Interviewer: The target is a DUF6894 family protein from Sphingomonadales: MAFASLASGLKTRAPPPRGRSRIMPLYFFDTRDNDDFIEDDMGLDFPNLEAVKVEAARSLAELARDVIPGSVKHRLAVEVRDALGPVLRAMMTFEAVILRTA

The starting nanobody, numbered sequentially rather than by an antibody scheme, is: QVQLVESGGGLVQAGGSLRLSCVVSGSISSAPNMGWYRQAPGKQRELVAAIKFGFLINYVDSVKGRFTISKDNAKKTVYLQMNSLKPEDTADYFCNLKDFRTGGYAVWGQGTQVTVSS

In silico complex, binder last:
């Protein structure tokens, strides 16, 4: 029992330092709409990068639903970072071109 | 011009419950990022709970399972239901909002005091 716990921690990678207690990384999901920016100061725990990618995509879709109606151009992004810095960026561009009056 | 007004604080015995409300006035998007923070005497202000995009919810570990953040879009109100209160939960509780219509800067309410007696 005790050996199996210690061996797993020692064989695969160094455990995180004691006193910090965060084993699962905390990820921050900043958002952009053109030049506007909202910094995430709460964060979310995720077990791996694949889960982060799925959530970034979902968050980007929700952002688009909220901000796109009523204008013709949006450069949208969800920019994910952790304690070490940038992790991934999910992006989309929406443009509606008015063909009758331009 | 966006303003936040908290209410619902008070004195309660340990094990009791309180429900905090944060009413938003002014022009905001349909899904602002909102959260509850608290500050105990002599301590730094800490995040308690947040709701992003209207659906992504996170809590600080010390309140998980006891506190619930929720919203009522029709009333432009965010709630914090606080159950199984402990003396350690005694603090001023502040509502916070970030939105593209406020330039991405945080807007704070004035706070509401919660005191939990043993």
């Amino acid at each position: 029992m005790a050996f199996a716990s210690l061996a797993s921690g020692l064989k695969t990678r160094a455990p995180p330092p004691r006193g910090r207690s965060r084993i699962m990384p905390l990820y921050f999901f900043d958002t952009r709409d053109n030049d506007d920016f909202i910094e995430d100061d709460m964060g979310l725990d995720f077990p791996n990068l694949e889960a982060v990618k799925v959530e970034a995509a979902r968050s980007l879709a929700e952002l688009a639903r909220d901000v796109i109606p009523g204008s013709v151009k949006h450069r949208l992004a969800v920019e994910v970072r952790d304690a070490l810095g940038p992790v991934l960026r999910a992006m989309m561009t929406f443009e509606a071109v008015i063909l009758r009056t331009a | 011009q966006v303003q936040l007004v908290e209410s619902g604080g008070g004195l309660v015995q340990a094990g009791g419950s309180l429900r905090l409300s944060c009413v938003v006035s002014g022009s905001i998007s349909s899904a602002p990022n909102m959260g509850w923070y608290r500050q105990a005497p002599g301590k730094q202000r800490e995040l308690v709970a947040a709701i992003k995009f209207g659906f992504l919810i996170n809590y600080v570990d010390s309140v998980k399972g006891r506190f619930t953040i929720s919203k009522d879009n029709a009333k432009k109100t965010v709630y914090l239901q606080m159950n199984s209160l402990k003396p350690e939960d005694t603090a001023d509780y502040f509502c916070n909002l970030k939105d593209f219509r406020t330039g991405g800067y945080a807007v704070w309410g004035q706070g509401t005091q919660v005191t939990v007696s043993s």

All structures and binding outcomes here are computed predictions, not assay measurements.

The first round changes the binder's asparagine 33 to alanine, leucine 56 to asparagine and phenylalanine 100 to glutamate. On the target, the first grazes Ile38, the second rests against Leu44 and Glu55, and the third covers Thr31 to Asp33 and Asp36 to Ile38. Keep the variant or drop it?

Designer: Drop it; predicted binding suffers. No reliable pose emerges. Glutamate near the target's aspartates is a plausible cause, though the three replacements can't be separated.

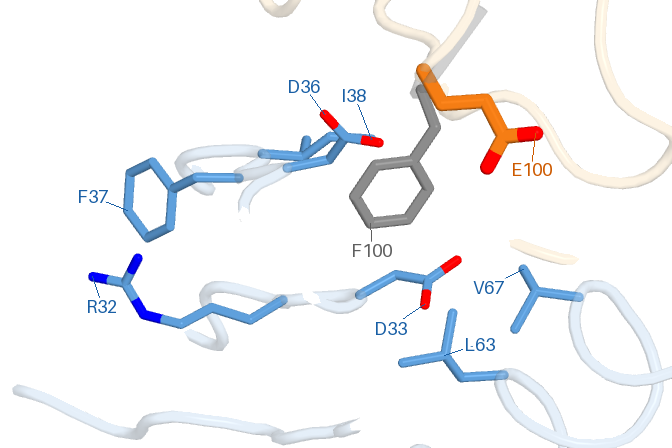
Phenylalanine 100 (gray) to glutamate (orange), overlaid on the earlier pose, with target residues including Asp33, Asp36 and Ile38 in blue. Here and below, any dashes link polar atoms that lie close in one sampled model; the text counts only contacts that most of the models share.

Interviewer: Imagine changing only glycine 104 to histidine. The glycine brushes target Phe37 and Ile38. How would affinity compare?

Designer: Predicted affinity is lower than the starting design's. The binder can't be placed confidently; perhaps this loop has little room for a side chain.

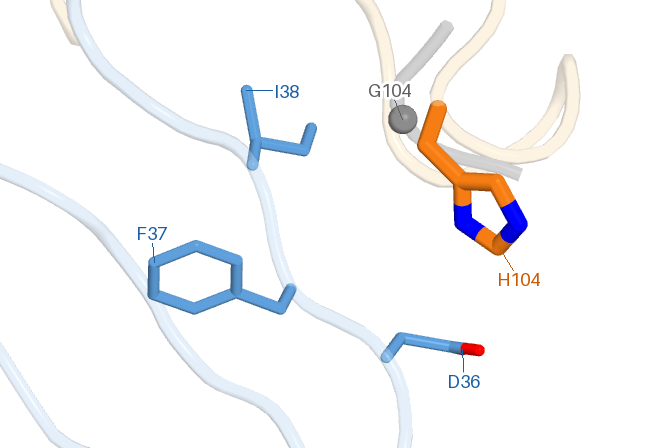
Glycine 104 to histidine, beside target Asp36, Phe37 and Ile38.

Interviewer: Is binding lost with leucine 56 to glutamine, where the leucine meets target Leu44 and Glu55?

Designer: No, predicted binding improves, making this the best design so far. In a shifted pose, glutamine keeps contact with target Leu44 and hydrogen-bonds to Glu55 and Ser59. Its amide probably suits this partly polar patch.

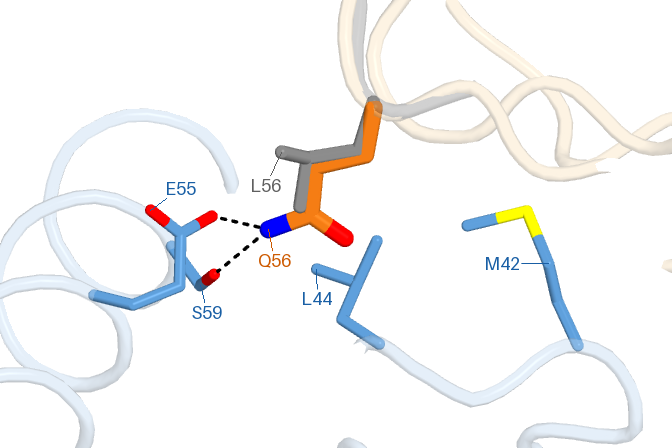
Leucine 56 to glutamine, overlaid in the new pose, with target Leu44, Glu55 and Ser59.

Interviewer: Does lysine 52 to histidine push affinity up or down? The lysine forms a salt bridge with target Asp40, touches Met42 and hydrogen-bonds to Phe29's backbone.

Designer: Up, by prediction, so it carries forward. Histidine hydrogen-bonds to target Asp40 and lies against it and Met42; a compact ring may fit better than a flexible chain. Elsewhere, binder Asp61 gains a salt bridge with target Arg22, though binder Lys64 brings a like charge close.

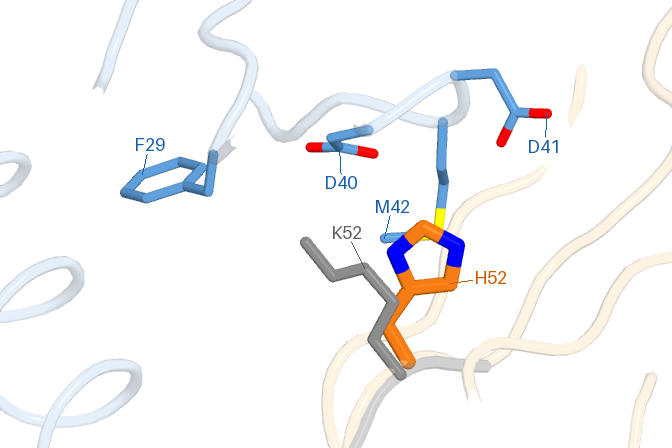
Lysine 52 to histidine, with target Phe29, Asp40 and Met42.

Interviewer: Rate phenylalanine 100 to leucine. The ring spans the target's strands around Thr31 and Ile38 and now reaches Leu63.

Designer: Most likely very harmful to predicted binding. No dependable pose appears. Leucine is hydrophobic too, but probably can't cover the same broad surface.

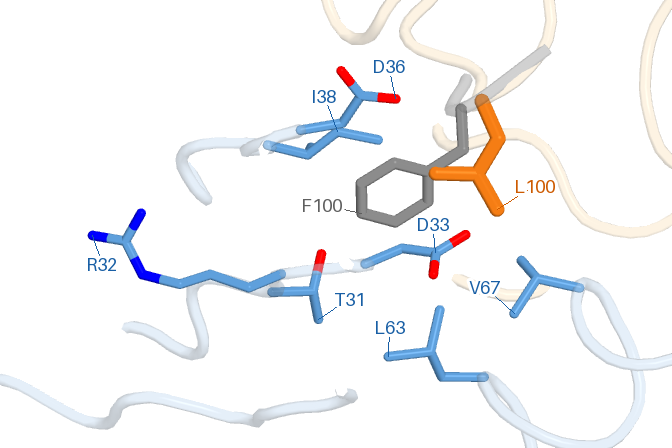
Phenylalanine 100 to leucine, overlaid on the earlier pose, with target Thr31, Ile38 and Leu63.

Interviewer: Next come isoleucine 57 to glycine, aspartate 99 to glutamate and glycine 104 to alanine. On the target, the isoleucine skims Met42 and Leu44, the aspartate sits near like-charged Asp66, and the glycine skims Phe37 and Ile38. Keep or drop?

Designer: Drop them; modelled binding suffers badly. Binder Gly57 has no stable contact, while Glu99 grazes target Ile38 and the new alanine presses against it. The pose shifts, and binder His52 trades packing against target Asp40 and Met42 for Phe29 and Leu44. That rearrangement may be costly, but no single replacement can be blamed.

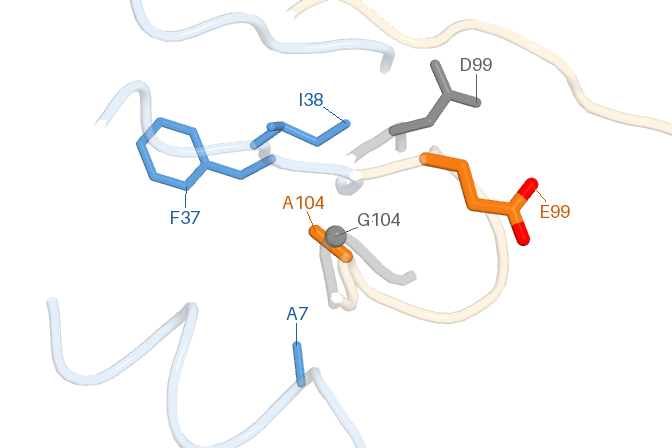
Glycine 104 to alanine and aspartate 99 to glutamate, overlaid in the new pose, with target Phe37 and Ile38.

Interviewer: Suppose the only change is glycine 104 to valine, again beside target Phe37 and Ile38. How does affinity compare with the best design so far?

Designer: It's predicted to be far lower, with no trustworthy pose. Every variant replacing this glycine fares worse, suggesting the loop needs its small size or backbone freedom.

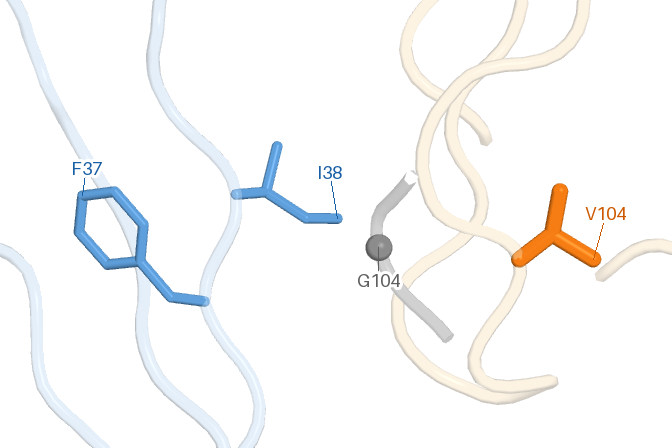
Glycine 104 to valine, overlaid on the earlier pose, with target Phe37 and Ile38.

Interviewer: Is binding lost with phenylalanine 53 to aspartate? This CDR2 ring rests on target Thr31 and Leu63.

Designer: Yes, computed binding declines steeply, and the placement becomes uncertain. Aspartate likely sacrifices hydrophobic contact while bringing negative charge near target Glu62.

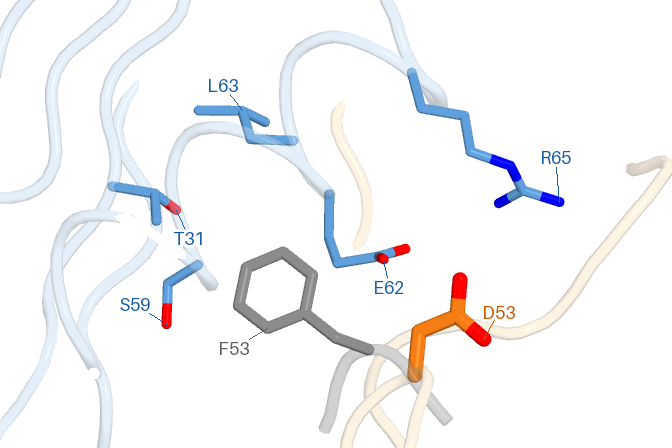
Phenylalanine 53 to aspartate, overlaid on the earlier pose, with target Thr31, Glu62 and Leu63.

Interviewer: Take serine 30 to alanine with phenylalanine 53 to valine. The serine hydrogen-bonds to target Asp66 through side chain and backbone; the ring meets target Thr31 and Leu63. Up or down?

Designer: Far down in predicted affinity, without a convincing pose. Losing the hydroxyl, the ring or both could be responsible.

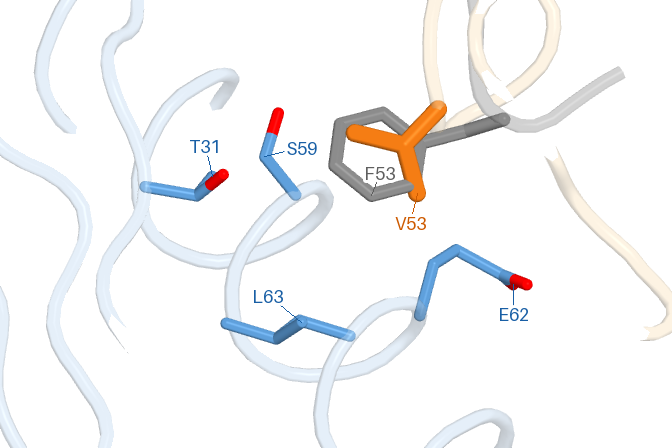
Phenylalanine 53 to valine, overlaid on the earlier pose, with target Thr31, Ser59 and Leu63.

Interviewer: Rate serine 30 to threonine, asparagine 96 to aspartate and phenylalanine 100 to methionine together. The originals respectively bond to target Asp66, graze Asp41 and cover the patch around Ile38.

Designer: Very harmful, the prediction says, and no clear pose results. Removing the ring or putting an acid near target Asp41 could hurt, but this round isolates neither.

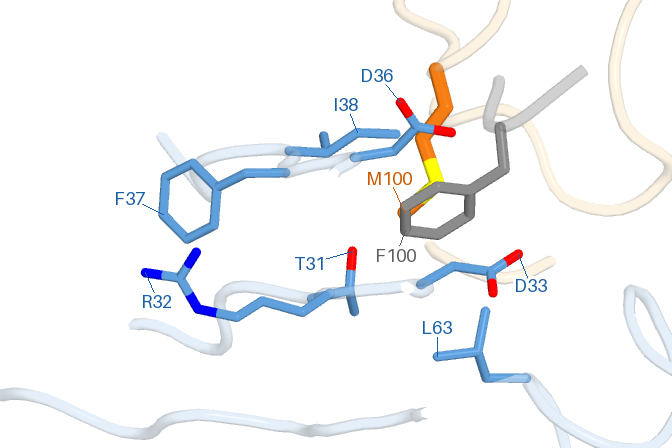
Phenylalanine 100 to methionine, with target Thr31, Phe37, Ile38 and Leu63.

Interviewer: Would you keep serine 30 to arginine, replacing that CDR1 hydrogen-bond partner of target Asp66?

Designer: Keep it; predicted binding improves. Arginine forms salt bridges with target Glu62 and Asp66, which apparently outweigh lying against positively charged Arg65 on the same helix. Binder Ser29 and Ala31 also gain contacts with target Asp66.

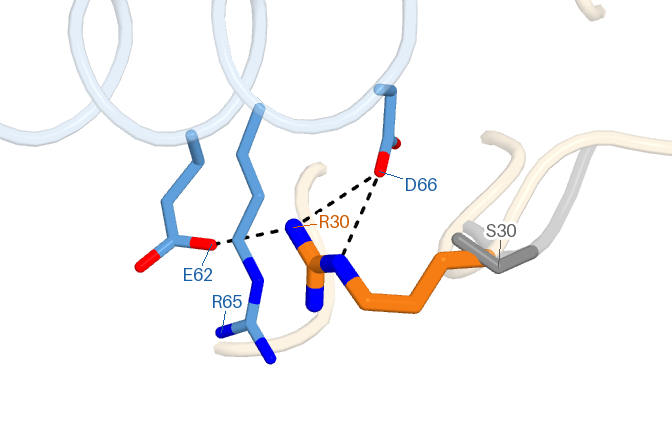
Serine 30 to arginine, with target Glu62, Arg65 and Asp66.

Interviewer: Imagine phenylalanine 100 to leucine in this newer design, where the ring also reaches target Val67. How does affinity compare?

Designer: Expected affinity is again far lower, with no settled pose. The new salt bridges apparently can't compensate for the ring.

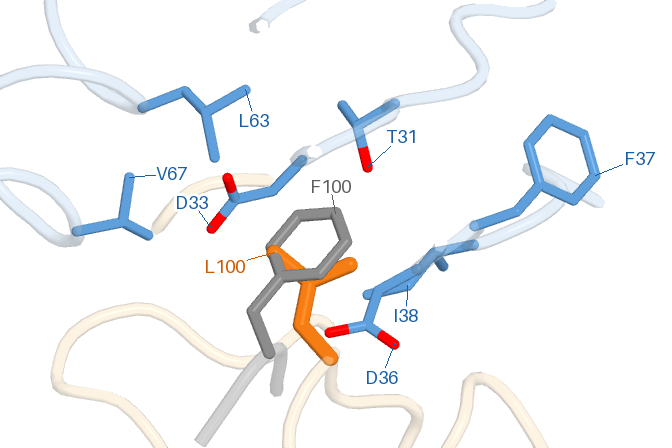
Phenylalanine 100 to leucine, with target Ile38, Leu63 and Val67.

Interviewer: Is binding lost with tyrosine 105 to aspartate? This CDR3 tyrosine has no lasting target contact.

Designer: No, predicted binding is about the same, and the replacement isn't carried forward. Aspartate makes no lasting contact either, which probably explains the tolerance despite some changed contacts elsewhere.

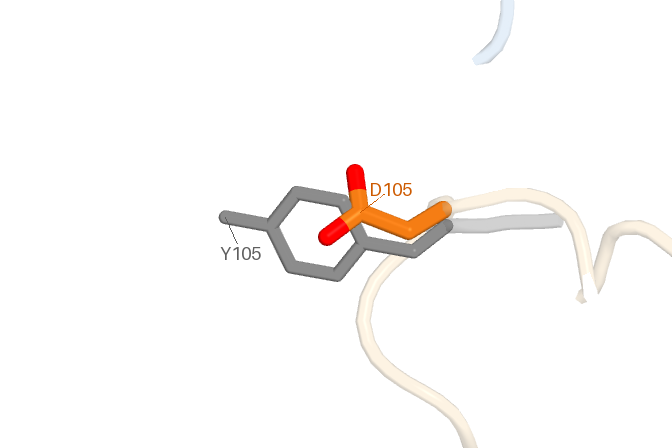
Tyrosine 105 to aspartate, with no target residue close enough to draw.

Interviewer: Consider arginine 30 to serine, phenylalanine 55 to lysine and isoleucine 57 to threonine. On the target, the arginine pairs with Glu62 and Asp66, the ring touches Glu55, Arg58, Ser59 and Glu62, and the isoleucine brushes Met42 and Leu44. Up or down?

Designer: Up, in the prediction, so all three stay. Serine touches target Asp66, lysine lies against like-charged Arg58, and threonine grazes Leu44. Those contacts don't explain the gain. The shifted pose might: binder Pro32 now meets target Thr31 and Ile38, and binder Asn33 hydrogen-bonds to target Asp40.

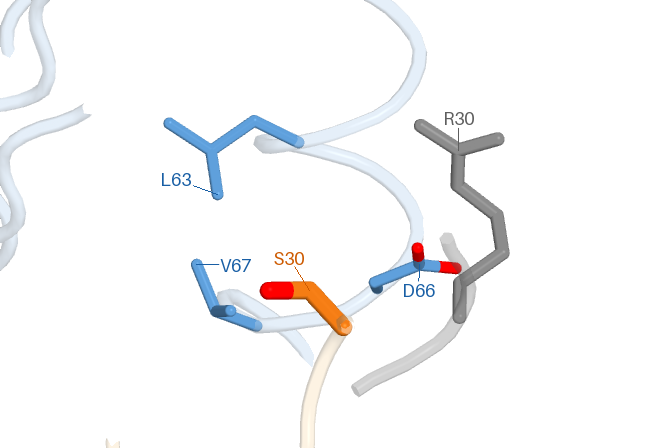
Arginine 30 to serine, overlaid in the new pose, with target Leu63, Asp66 and Val67.

Interviewer: Rate asparagine 33 to arginine. Besides that bond to target Asp40, the asparagine touches Met42.

Designer: Most likely very harmful to modelled binding. Arginine touches both and bonds to target Phe29's backbone, but loses the Asp40 hydrogen bond. Binder His52 also loses its backbone bond to target Arg58, so the extra bulk may disturb a close fit.

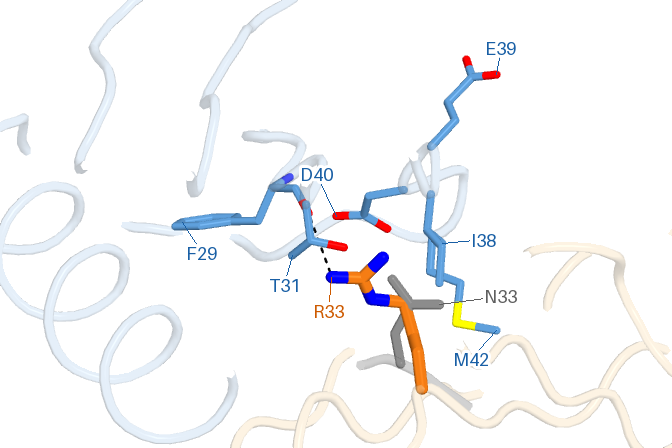
Asparagine 33 to arginine, with target Phe29, Asp40 and Met42.

Interviewer: Keep or drop asparagine 58 to lysine with arginine 101 to serine? The asparagine touches target Leu44 and bonds to Gly43's backbone; the arginine has no persistent target contact.

Designer: Keep both; predicted binding improves. Lysine lies along target Leu26 and Leu44 and forms a salt bridge with Asp45, plausibly using both its hydrocarbon stem and its charged tip. Binder His52 gains a hydrogen bond to target Glu55. The serine makes no stable contact, but its contribution can't be excluded.

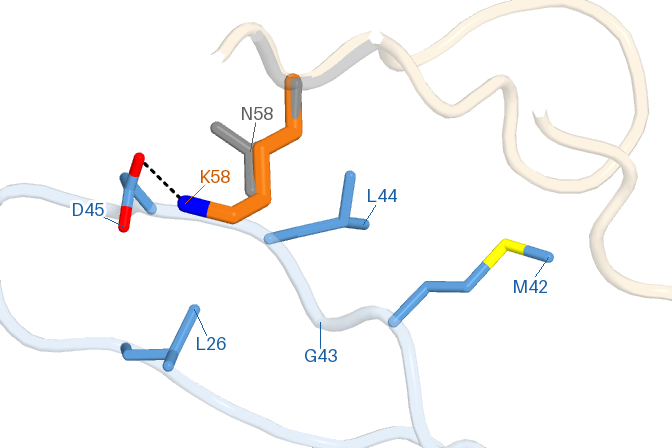
Asparagine 58 to lysine, with target Leu26, Leu44 and Asp45.

Interviewer: Imagine only methionine 34 to isoleucine, at a residue just brushing target Met42. How does affinity compare?

Designer: Computed affinity is far lower. Isoleucine makes no steady contact, and despite gains elsewhere, binder Leu47 and Ala50 lose touch with target Met42. This position usually faces the nanobody's core, so branching may distort the binding surface.

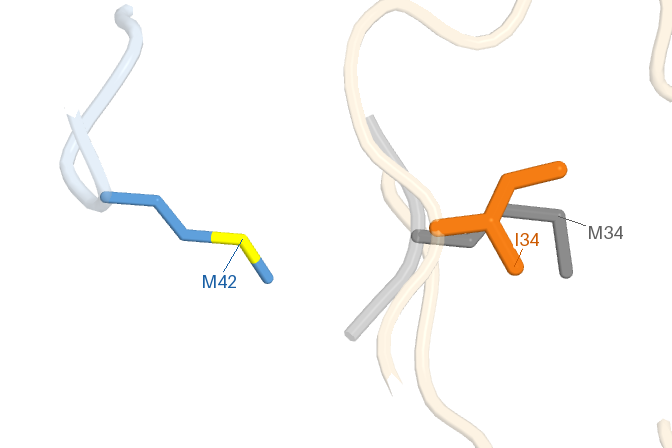
Methionine 34 to isoleucine, with target Met42.

Interviewer: Which design is best overall?

Designer: The one from round sixteen, predicted to bind far better than the start, with a confidently modelled interface. It carries His52, Lys55, Gln56, Thr57, Lys58 and Ser101: QVQLVESGGGLVQAGGSLRLSCVVSGSISSAPNMGWYRQAPGKQRELVAAIHFGKQTKYVDSVKGRFTISKDNAKKTVYLQMNSLKPEDTADYFCNLKDFSTGGYAVWGQGTQVTVSS

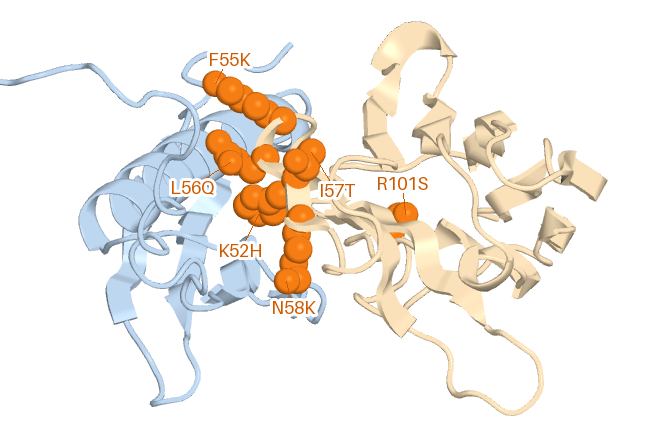
The final complex, with the target pale blue, the binder pale orange and side chains differing from the start as orange spheres.

Interviewer: What does this target want from a binder?

Designer: The predictions favor aromatic rings at binder positions 53 and 100, spanning the target's strands and helix. Around them, they favor well-fitted polar partners for the target's acids: binder Ser30, Asn33, His52, Lys58 and Lys98 meet target Asp66, Asp40, Glu55, Asp45 and Asp41, respectively. Glutamine suits binder position 56, while binder Tyr37, Leu47 and Ala50 supply hydrophobic contact with target Met42.

On the binder, they disfavor smaller or acidic replacements for either ring, a side chain at Gly104, and isoleucine at 34. Even against this acidic surface, positive charge appears to help only where it fits: arginine improves predicted binding at position 30 in an earlier pose, but sharply weakens it at 33.